# Editing a minibinder against an HTH arsR-type domain-containing protein

The target was a bacterial HTH arsR-type domain-containing protein.

Target sequence: MEIKYENMSKLFKALSDPNRLIILEMLKSGENCSCKILEELHIGQSTLSHHMKILYDSGIIKCRKDGKWSYYSFDEEGCKNLKTILNEILDCESIIKKGEDNPCQ

Starting binder sequence: PSFSERLFEAIEEDPDGPFPSIEEILEEARENGSKEEKEEALREQTEFKDATKRDGELPEQYDSEFEEKLEALEKSIQ

Backbone model:
């Protein structure tokens, strides 16, 4: 199996959970601390750690440590990468060009 | 170490970092937890198991030993 498709699948899997989508919605308002995220989602610390690890490993979010607190925000480069990947997967323009090159068969 | 520090290390480095293991959490709750603390630990670790199972992410700490310790904690509550 090619590593490229495994990495792409992992990135999309990062978005395949309602709690993770809620976390990303919260980050639209700016940087959030883990304590606020825990309070909003009503989940345990181990479960939050699991979700944040998945999002961080996908490159969609980044983490900043300030004393005792971890602060999460969108990673702009990771978000751009996701958009690029999605556009490549859904690129129907090359299919149209192939039709133009249709041989006389 | 604080929750934020442990979470940060687990996210950026390795699930096996200085963050307390699930085994340590379950054993501490079983041995020294009040009934309320045991019930909270049971709920949280069951939730964690379900989330990781749904995501197909089985860290090495989810072996049969984890299941046995989770069951032992549940029995200790009565």
């Amino acid at each position: 199996m090619e590593i490229k498709y495994e990495n792409m699948s992992k990135l999309f899997k990062a978005l395949s959970d309602p709690n993770r989508l809620i976390i990303l919605e919260m980050l639209k308002s700016g940087e959030n601390c883990s304590c606020k995220i825990l309070e909003e989602l009503h989940i345990g610390q181990s479960t939050l750690s699991h979700h944040m690890k998945i999002l961080y490993d996908s490159g969609i979010i980044k983490c900043r440590k300030d004393g005792k607190w971890s602060y999460y925000s969108f990673d702009e480069e990771g978000c751009k990468n996701l958009k690029t990947i999605l556009n490549e997967i859904l690129d129907c323009e090359s299919i149209i060009k192939k039709g133009e090159d249709n041989p006389c068969q | 170490p604080s929750f934020s520090e442990r979470l940060f290390e687990a996210i950026e480095e390795d699930p096996d970092g200085p963050f307390p293991s699930i085994e340590e959490i379950l054993e501490e709750a079983r041995e020294n937890g009040s009934k309320e603390e045991k019930e909270e630990a049971l709920r949280e670790q069951t939730e964690f198991k379900d989330a990781t199972k749904r995501d197909g992410e089985l860290p090495e700490q989810y072996d049969s030993e984890f299941e046995e310790k989770l069951e032992a904690l549940e029995k200790s509550i009565q």

All structures and binding outcomes described here were predicted by computation, and none was measured.

## Mutant 1

Ser4Tyr, Leu7Asn and Glu47Asp came out about level with the starting design in the prediction and were not kept. Binder Glu47 had rested against target Ile43 and Thr47, hydrogen-bonding to Thr47 and the Gly44 backbone. The shorter aspartate only grazed Thr47. In the shifted pose, binder Glu44 gained hydrogen bonds to target Ser46 and the target's Gln45 backbone, perhaps compensating. Binder positions 4 and 7 made no steady contact.

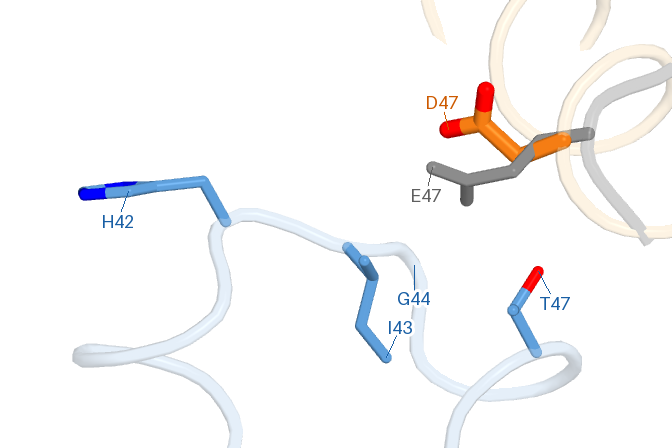
Glu47Asp, with the old side chain gray, the new one orange, and target His42, Ile43, Gly44 and Thr47 blue. The close-ups each come from a single predicted structure, whose polar contacts are dashed; a bond that most other predictions lack is treated as absent in the text.

## Mutant 2

Ala10Glu, Glu47Arg and Asp55Trp came out behind and were dropped. No reliable pose emerged. Binder Asp55 had formed a salt bridge with target Arg20 and a hydrogen bond with target His50, whereas binder Ala10 had no steady partner. Replacing two engaged carboxylates with bulkier groups plausibly disrupted their polar pairings.

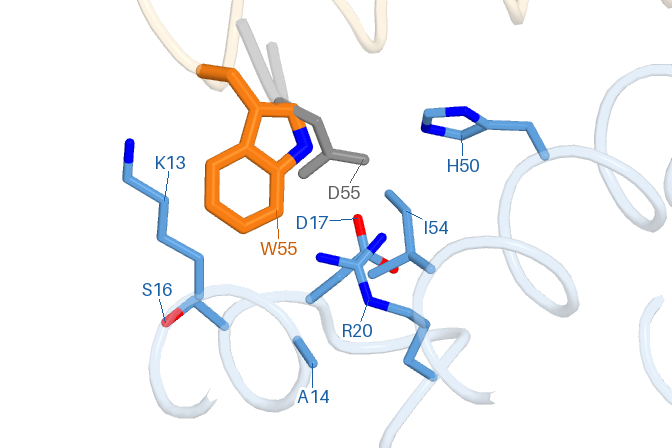
Asp55Trp laid onto the earlier pose, near target Asp17, Arg20, His50 and Ile54.

## Mutant 3

Phe48Tyr came out ahead in the prediction and became the working design. Both rings lay against target Ser46 and His50, and the added hydroxyl showed no hydrogen bond of its own. The benefit may have come from a shift in pose that engaged the binder's first helix: its Ser4 and Leu7 met target Gln45, and its Glu5 met target Trp69.

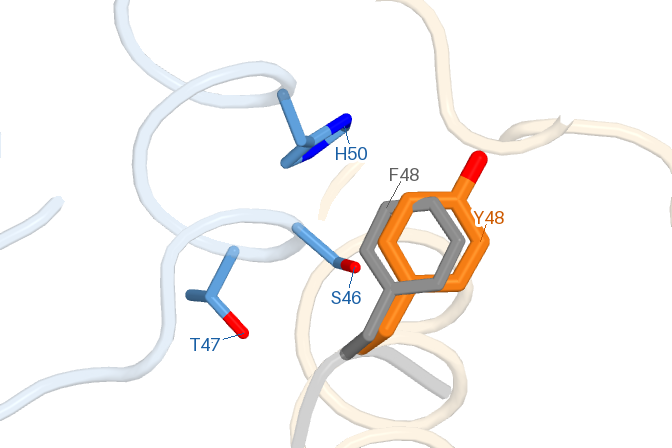
Phe48Tyr beside target Ser46, Thr47 and His50.

## Mutant 4

Ala41Ile, Ser64Gly and Glu74Lys together came out ahead, and all were carried forward. The larger isoleucine, in the binder's third helix, just reached target Gln45, and binder Glu5 gained contact with target Cys35. Neither edit in the fourth helix made steady contact. These small changes did not single out a responsible edit.

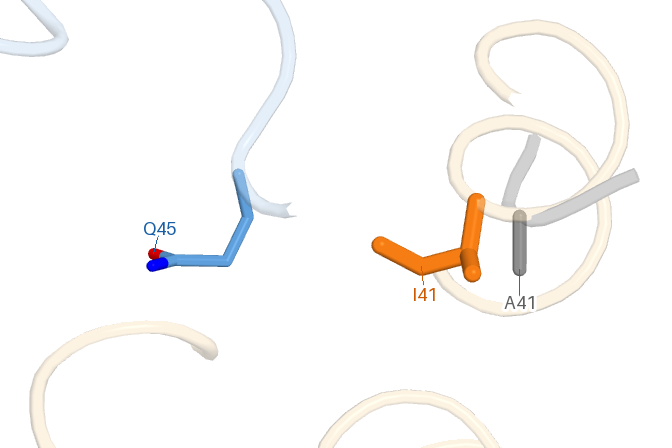
Ala41Ile beside target Gln45.

## Mutant 5

With Glu9Thr, Ile11Val and Asp16Ser the prediction was essentially unchanged, so the working design stood. Binder position 9 traded packing against target Lys68 for a hydrogen bond to its backbone. Position 11 lost a faint contact with target Lys65, and position 16 still only skimmed the surface. Small gains and losses may have cancelled.

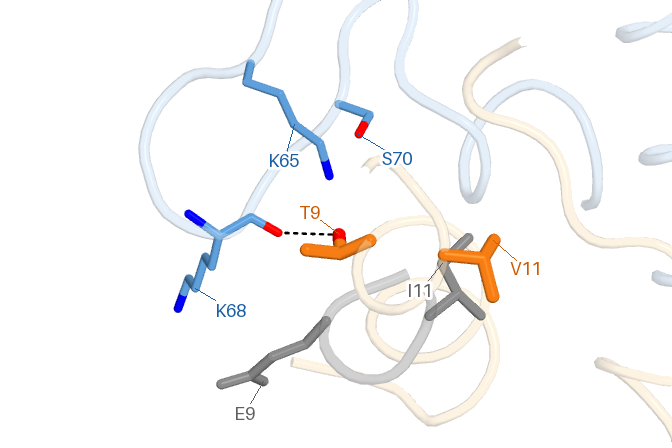
Glu9Thr and Ile11Val near target Lys65, Lys68 and Ser70, with the old binder laid onto the new pose.

## Mutant 6

Glu9Gln, Asp14Asn, Ile41Val and Lys49Tyr fell far behind and were discarded. The mutant could not be placed with confidence. Binder Glu9 had leaned on target Lys68 and binder Ile41 had brushed target Gln45, while the other two had no steady partners. Such modest contacts did not explain so large a setback.

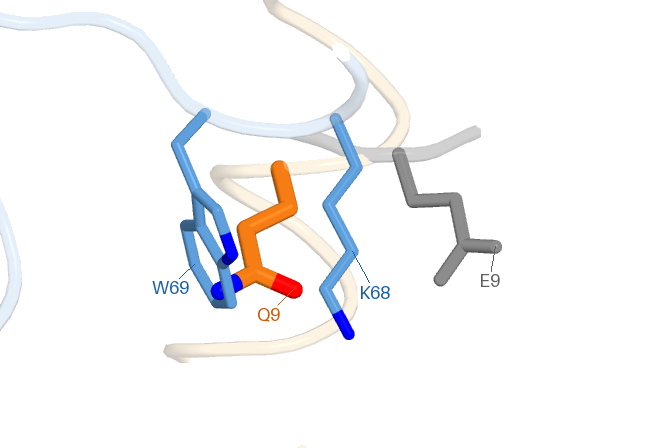
Glu9Gln laid onto the earlier pose, near target Lys68 and Trp69.

## Mutant 7

The mutant carrying Ser4Val, Pro18Trp and Glu47Ile came out far behind, without a dependable pose, and was set aside. Valine and isoleucine could not supply the side-chain hydrogen bonds of binder Ser4 and Glu47. Tryptophan may also have crowded the place where binder Pro18 had fitted against target Tyr56 and Cys63.

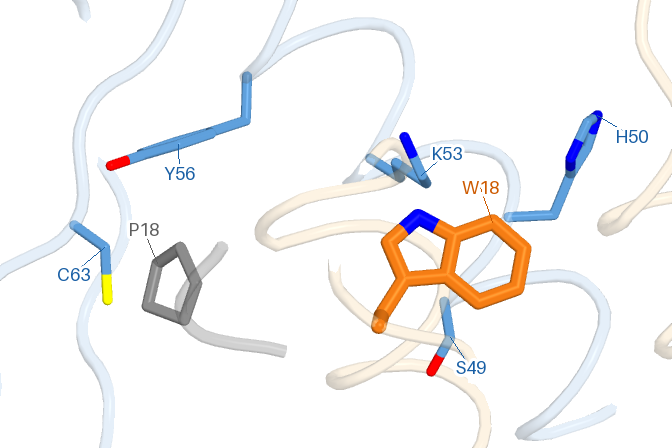
Pro18Trp laid onto the earlier pose, near target Lys53, Tyr56 and Cys63.

## Mutant 8

Ser4Ala finished about even with the working design and was not adopted. The serine's hydrogen bond to target Gln45 gave way to light contact with that residue and target Leu38. The bond therefore seemed dispensable, as can happen when water serves a polar group equally well.

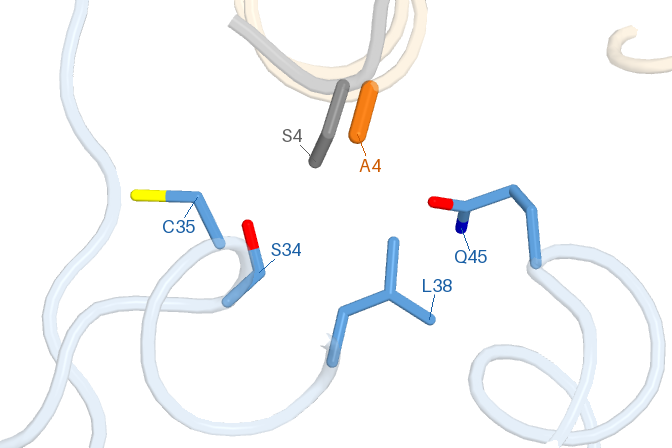
Ser4Ala among target Ser34, Cys35, Leu38 and Gln45.

## Mutant 9

Thr52Val made no appreciable difference to the prediction, and the working design kept threonine. Both side chains sat against target His50, although binder Glu5 lost its contact with target Cys35. Valine has threonine's branched shape without its hydroxyl, suggesting that the hydroxyl contributed little at this third-helix position.

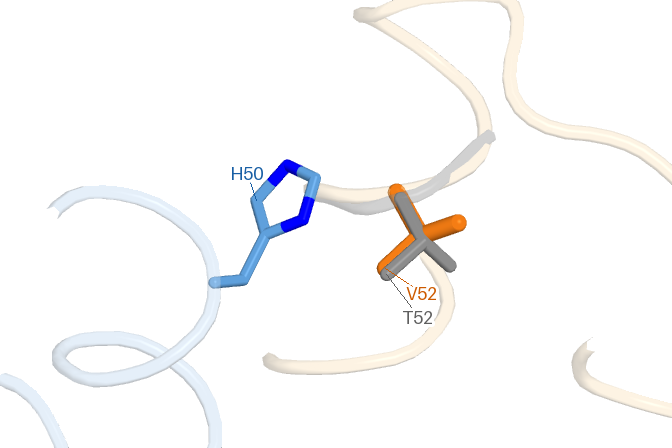
Thr52Val beside target His50.

## Mutant 10

Phe8Tyr, Glu47Lys and Ala51Thr came out behind and were rejected. The binder took a different pose, in which position 8 had left target Ser34 and Ser70, and positions 47 and 51 met target Lys13. Lysine cannot accept hydrogen bonds as glutamate does, so losing the links to target Gly44 and Thr47 was a likely contributor.

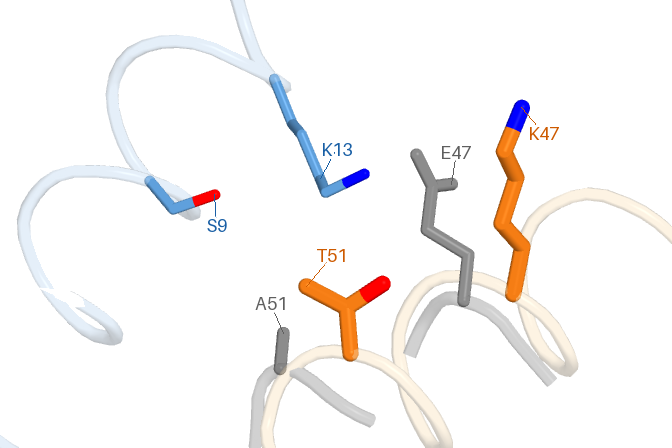
Glu47Lys and Ala51Thr near target Ser9 and Lys13, with the old binder laid onto the new pose.

## Mutant 11

Ser4Leu, Glu5Asp, Gly17Phe and Thr52Leu landed far behind in the prediction, and none was retained. No trustworthy pose was found. Three edits added bulk beside target Gln45, Tyr56 and His50, while Glu5Asp shortened a side chain that had reached target Cys35 and Trp69. Either crowding or lost reach could have been responsible.

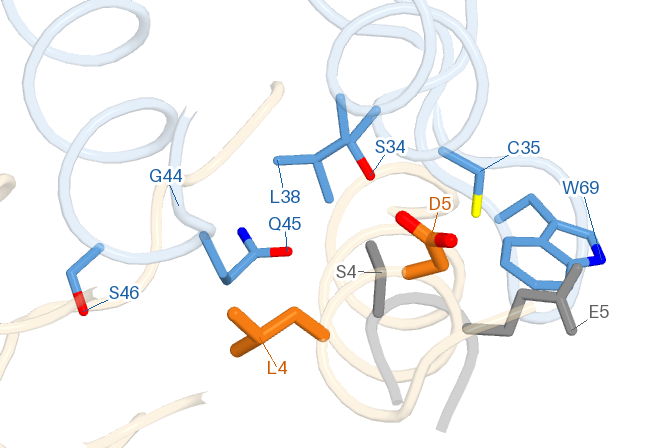
Ser4Leu and Glu5Asp laid onto the earlier pose, near target Cys35, Gln45 and Trp69.

## Mutant 12

Glu5Ser, Leu7Phe and Glu44Leu came out far behind, leaving the working design unchanged. The pose was uncertain. Binder Glu44 had hydrogen-bonded to the backbone of target Gln45 and Ser46 and to the Ser46 side chain, which leucine's side chain could not do. Altered packing at binder positions 5 and 7 may have added to the cost.

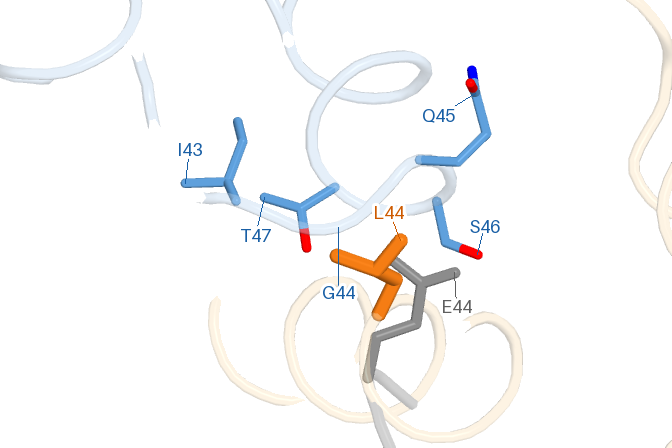
Glu44Leu laid onto the earlier pose, near target Gly44, Gln45 and Ser46.

## Mutant 13

Glu44Asn alone put the mutant far behind, and glutamate stayed. Asparagine made no steady target contact, and the backbone of binder Pro18 lost its hydrogen bond to target Tyr72. Target Gln45 and Ser46 began a helix, where free backbone NH groups typically welcome a carboxylate. The shorter, neutral amide probably lacked the reach or charge for this site.

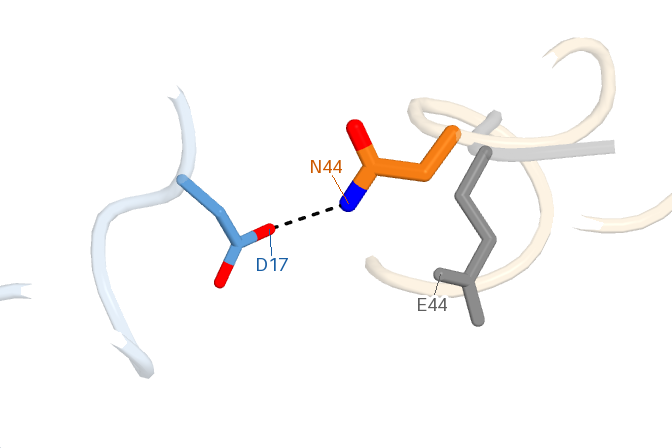
Glu44Asn with target Asp17, showing the old binder laid onto the new pose.

## Mutant 14

Thr52Asn came out far behind in the prediction and was abandoned. No convincing pose remained. Since valine had been tolerated against target His50, losing the hydroxyl was an unlikely cause. The position seemed to prefer a compact, beta-branched side chain with some nonpolar surface.

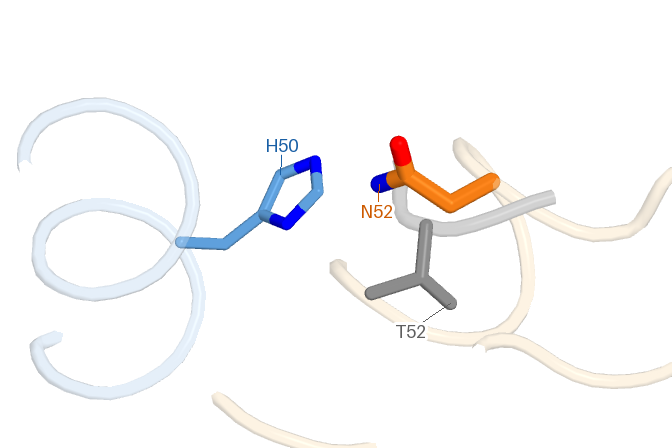
Thr52Asn laid onto the earlier pose, beside target His50.

## Mutant 15

Phe19Trp, Ile25Gln, Glu44His and Tyr48Phe trailed far behind and were not taken up. The pose shifted, and binder His44 touched target Ile43 and Gly44 without glutamate's hydrogen bonds. Binder position 19 moved from target Met52, Lys53 and Tyr56 to target Gln45, position 25 loosened, and position 48 left target His50. The result fitted a need for Glu44, though any of the edits could have contributed.

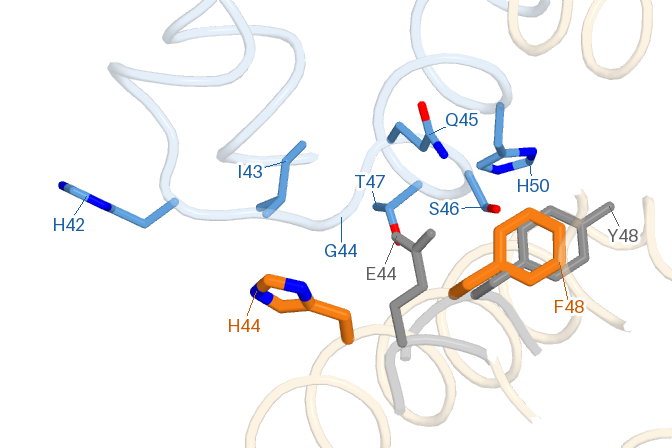
Glu44His and Tyr48Phe near target Ile43, Gly44, Ser46, Thr47 and His50.

## Mutant 16

Ser21Glu, Glu23Ala, Thr52Val and Gln61Glu came out far ahead, and this mutant became the working design. Binder Val52 still lay against target His50, and the other three positions had no steady contact before or after.

The pose shifted, however. The binder's first helix gave up target Ser34, Cys35 and Lys68. Instead, its Phe8 met target Gln45, its Ile11 met target Ser46, and its Glu12 hydrogen-bonded to target Ser49. Thr52Val alone had changed little, so the gain presumably required one or more of the other edits. The contacts did not reveal how they acted.

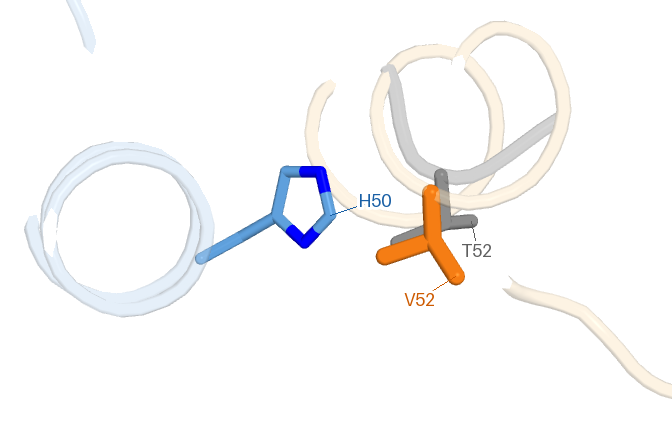
Thr52Val next to target His50.

## Mutant 17

Asp14Asn left the prediction about where it was and was not kept. Neither residue at this binder loop position made steady target contact, so its charge apparently mattered little.

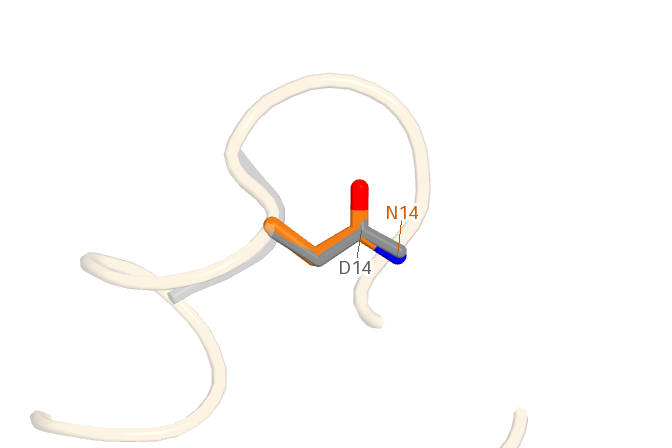
Asp14Asn, with no target residue near enough to draw.

## Mutant 18

Lys35Arg came out roughly level, and the working design retained lysine. The edit preserved a positive charge in a part of the binder's third helix that engaged the target with neither side chain.

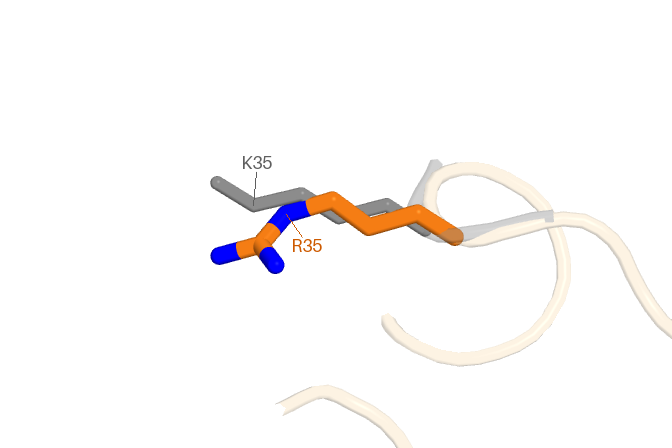
Lys35Arg, with no target residue within drawing range.

## Mutant 19

Tyr48Phe, Ala51Gly and Asp55Thr came out far behind in the prediction and were dropped. The mutant had no reliable pose. Threonine could not replace the salt bridge to target Arg20, and phenylalanine undid an earlier favorable edit. Glycine removed a methyl group near target Thr47, His50 and His51 and may have loosened the binder's helix. Their separate effects remained unresolved.

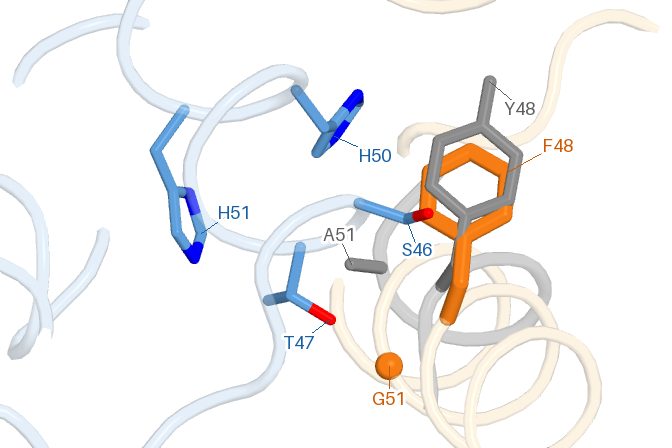
Tyr48Phe and Ala51Gly near target Ser46, Thr47, His50 and His51.

## The final design and the target's preferences

Mutant 16 was the best design overall, far ahead of the start in the prediction. It carried Ser21Glu, Glu23Ala, Ala41Ile, Phe48Tyr, Thr52Val, Gln61Glu, Ser64Gly and Glu74Lys.

Final binder sequence: PSFSERLFEAIEEDPDGPFPEIAEILEEARENGSKEEKEEILREQTEYKDAVKRDGELPEEYDGEFEEKLEALKKSIQ

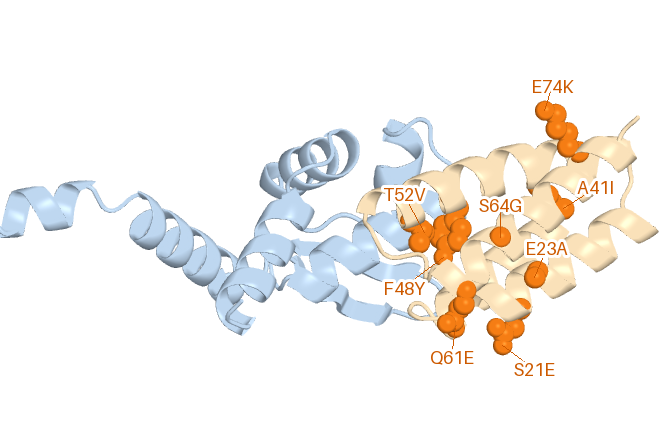
The final complex, with the target pale blue, the binder pale orange and side chains that differ from the start as orange spheres.

The predictions favored a binder that gripped the target helix running from Gln45 to Asp57, mainly through its own third helix. There, Glu47 hydrogen-bonded to target Gly44 and Thr47, and binder Gln45 to target Ser46. Target His50 was covered by binder position 48, where tyrosine outperformed phenylalanine, and position 52, where valine or threonine served. Complementary charges surrounded this patch: binder Arg54 paired with target Asp17, binder Asp55 with target Arg20, and binder Asp16 and Glu57 with target Lys53. The binder's first helix added nonpolar packing through Phe8 and Ile11 and a hydrogen bond through Glu12. Most of these contacts were never tested singly.

The clearest edits to avoid were asparagine at binder positions 44 and 52. Glu44 mattered greatly in the earlier pose, although it was not among the final design's main contacts. Mutants that removed the acid at 47 or 55 also fell behind, always alongside other edits. Overall, the predictions favored keeping those carboxylates, with tyrosine at 48 and a small branched side chain at 52.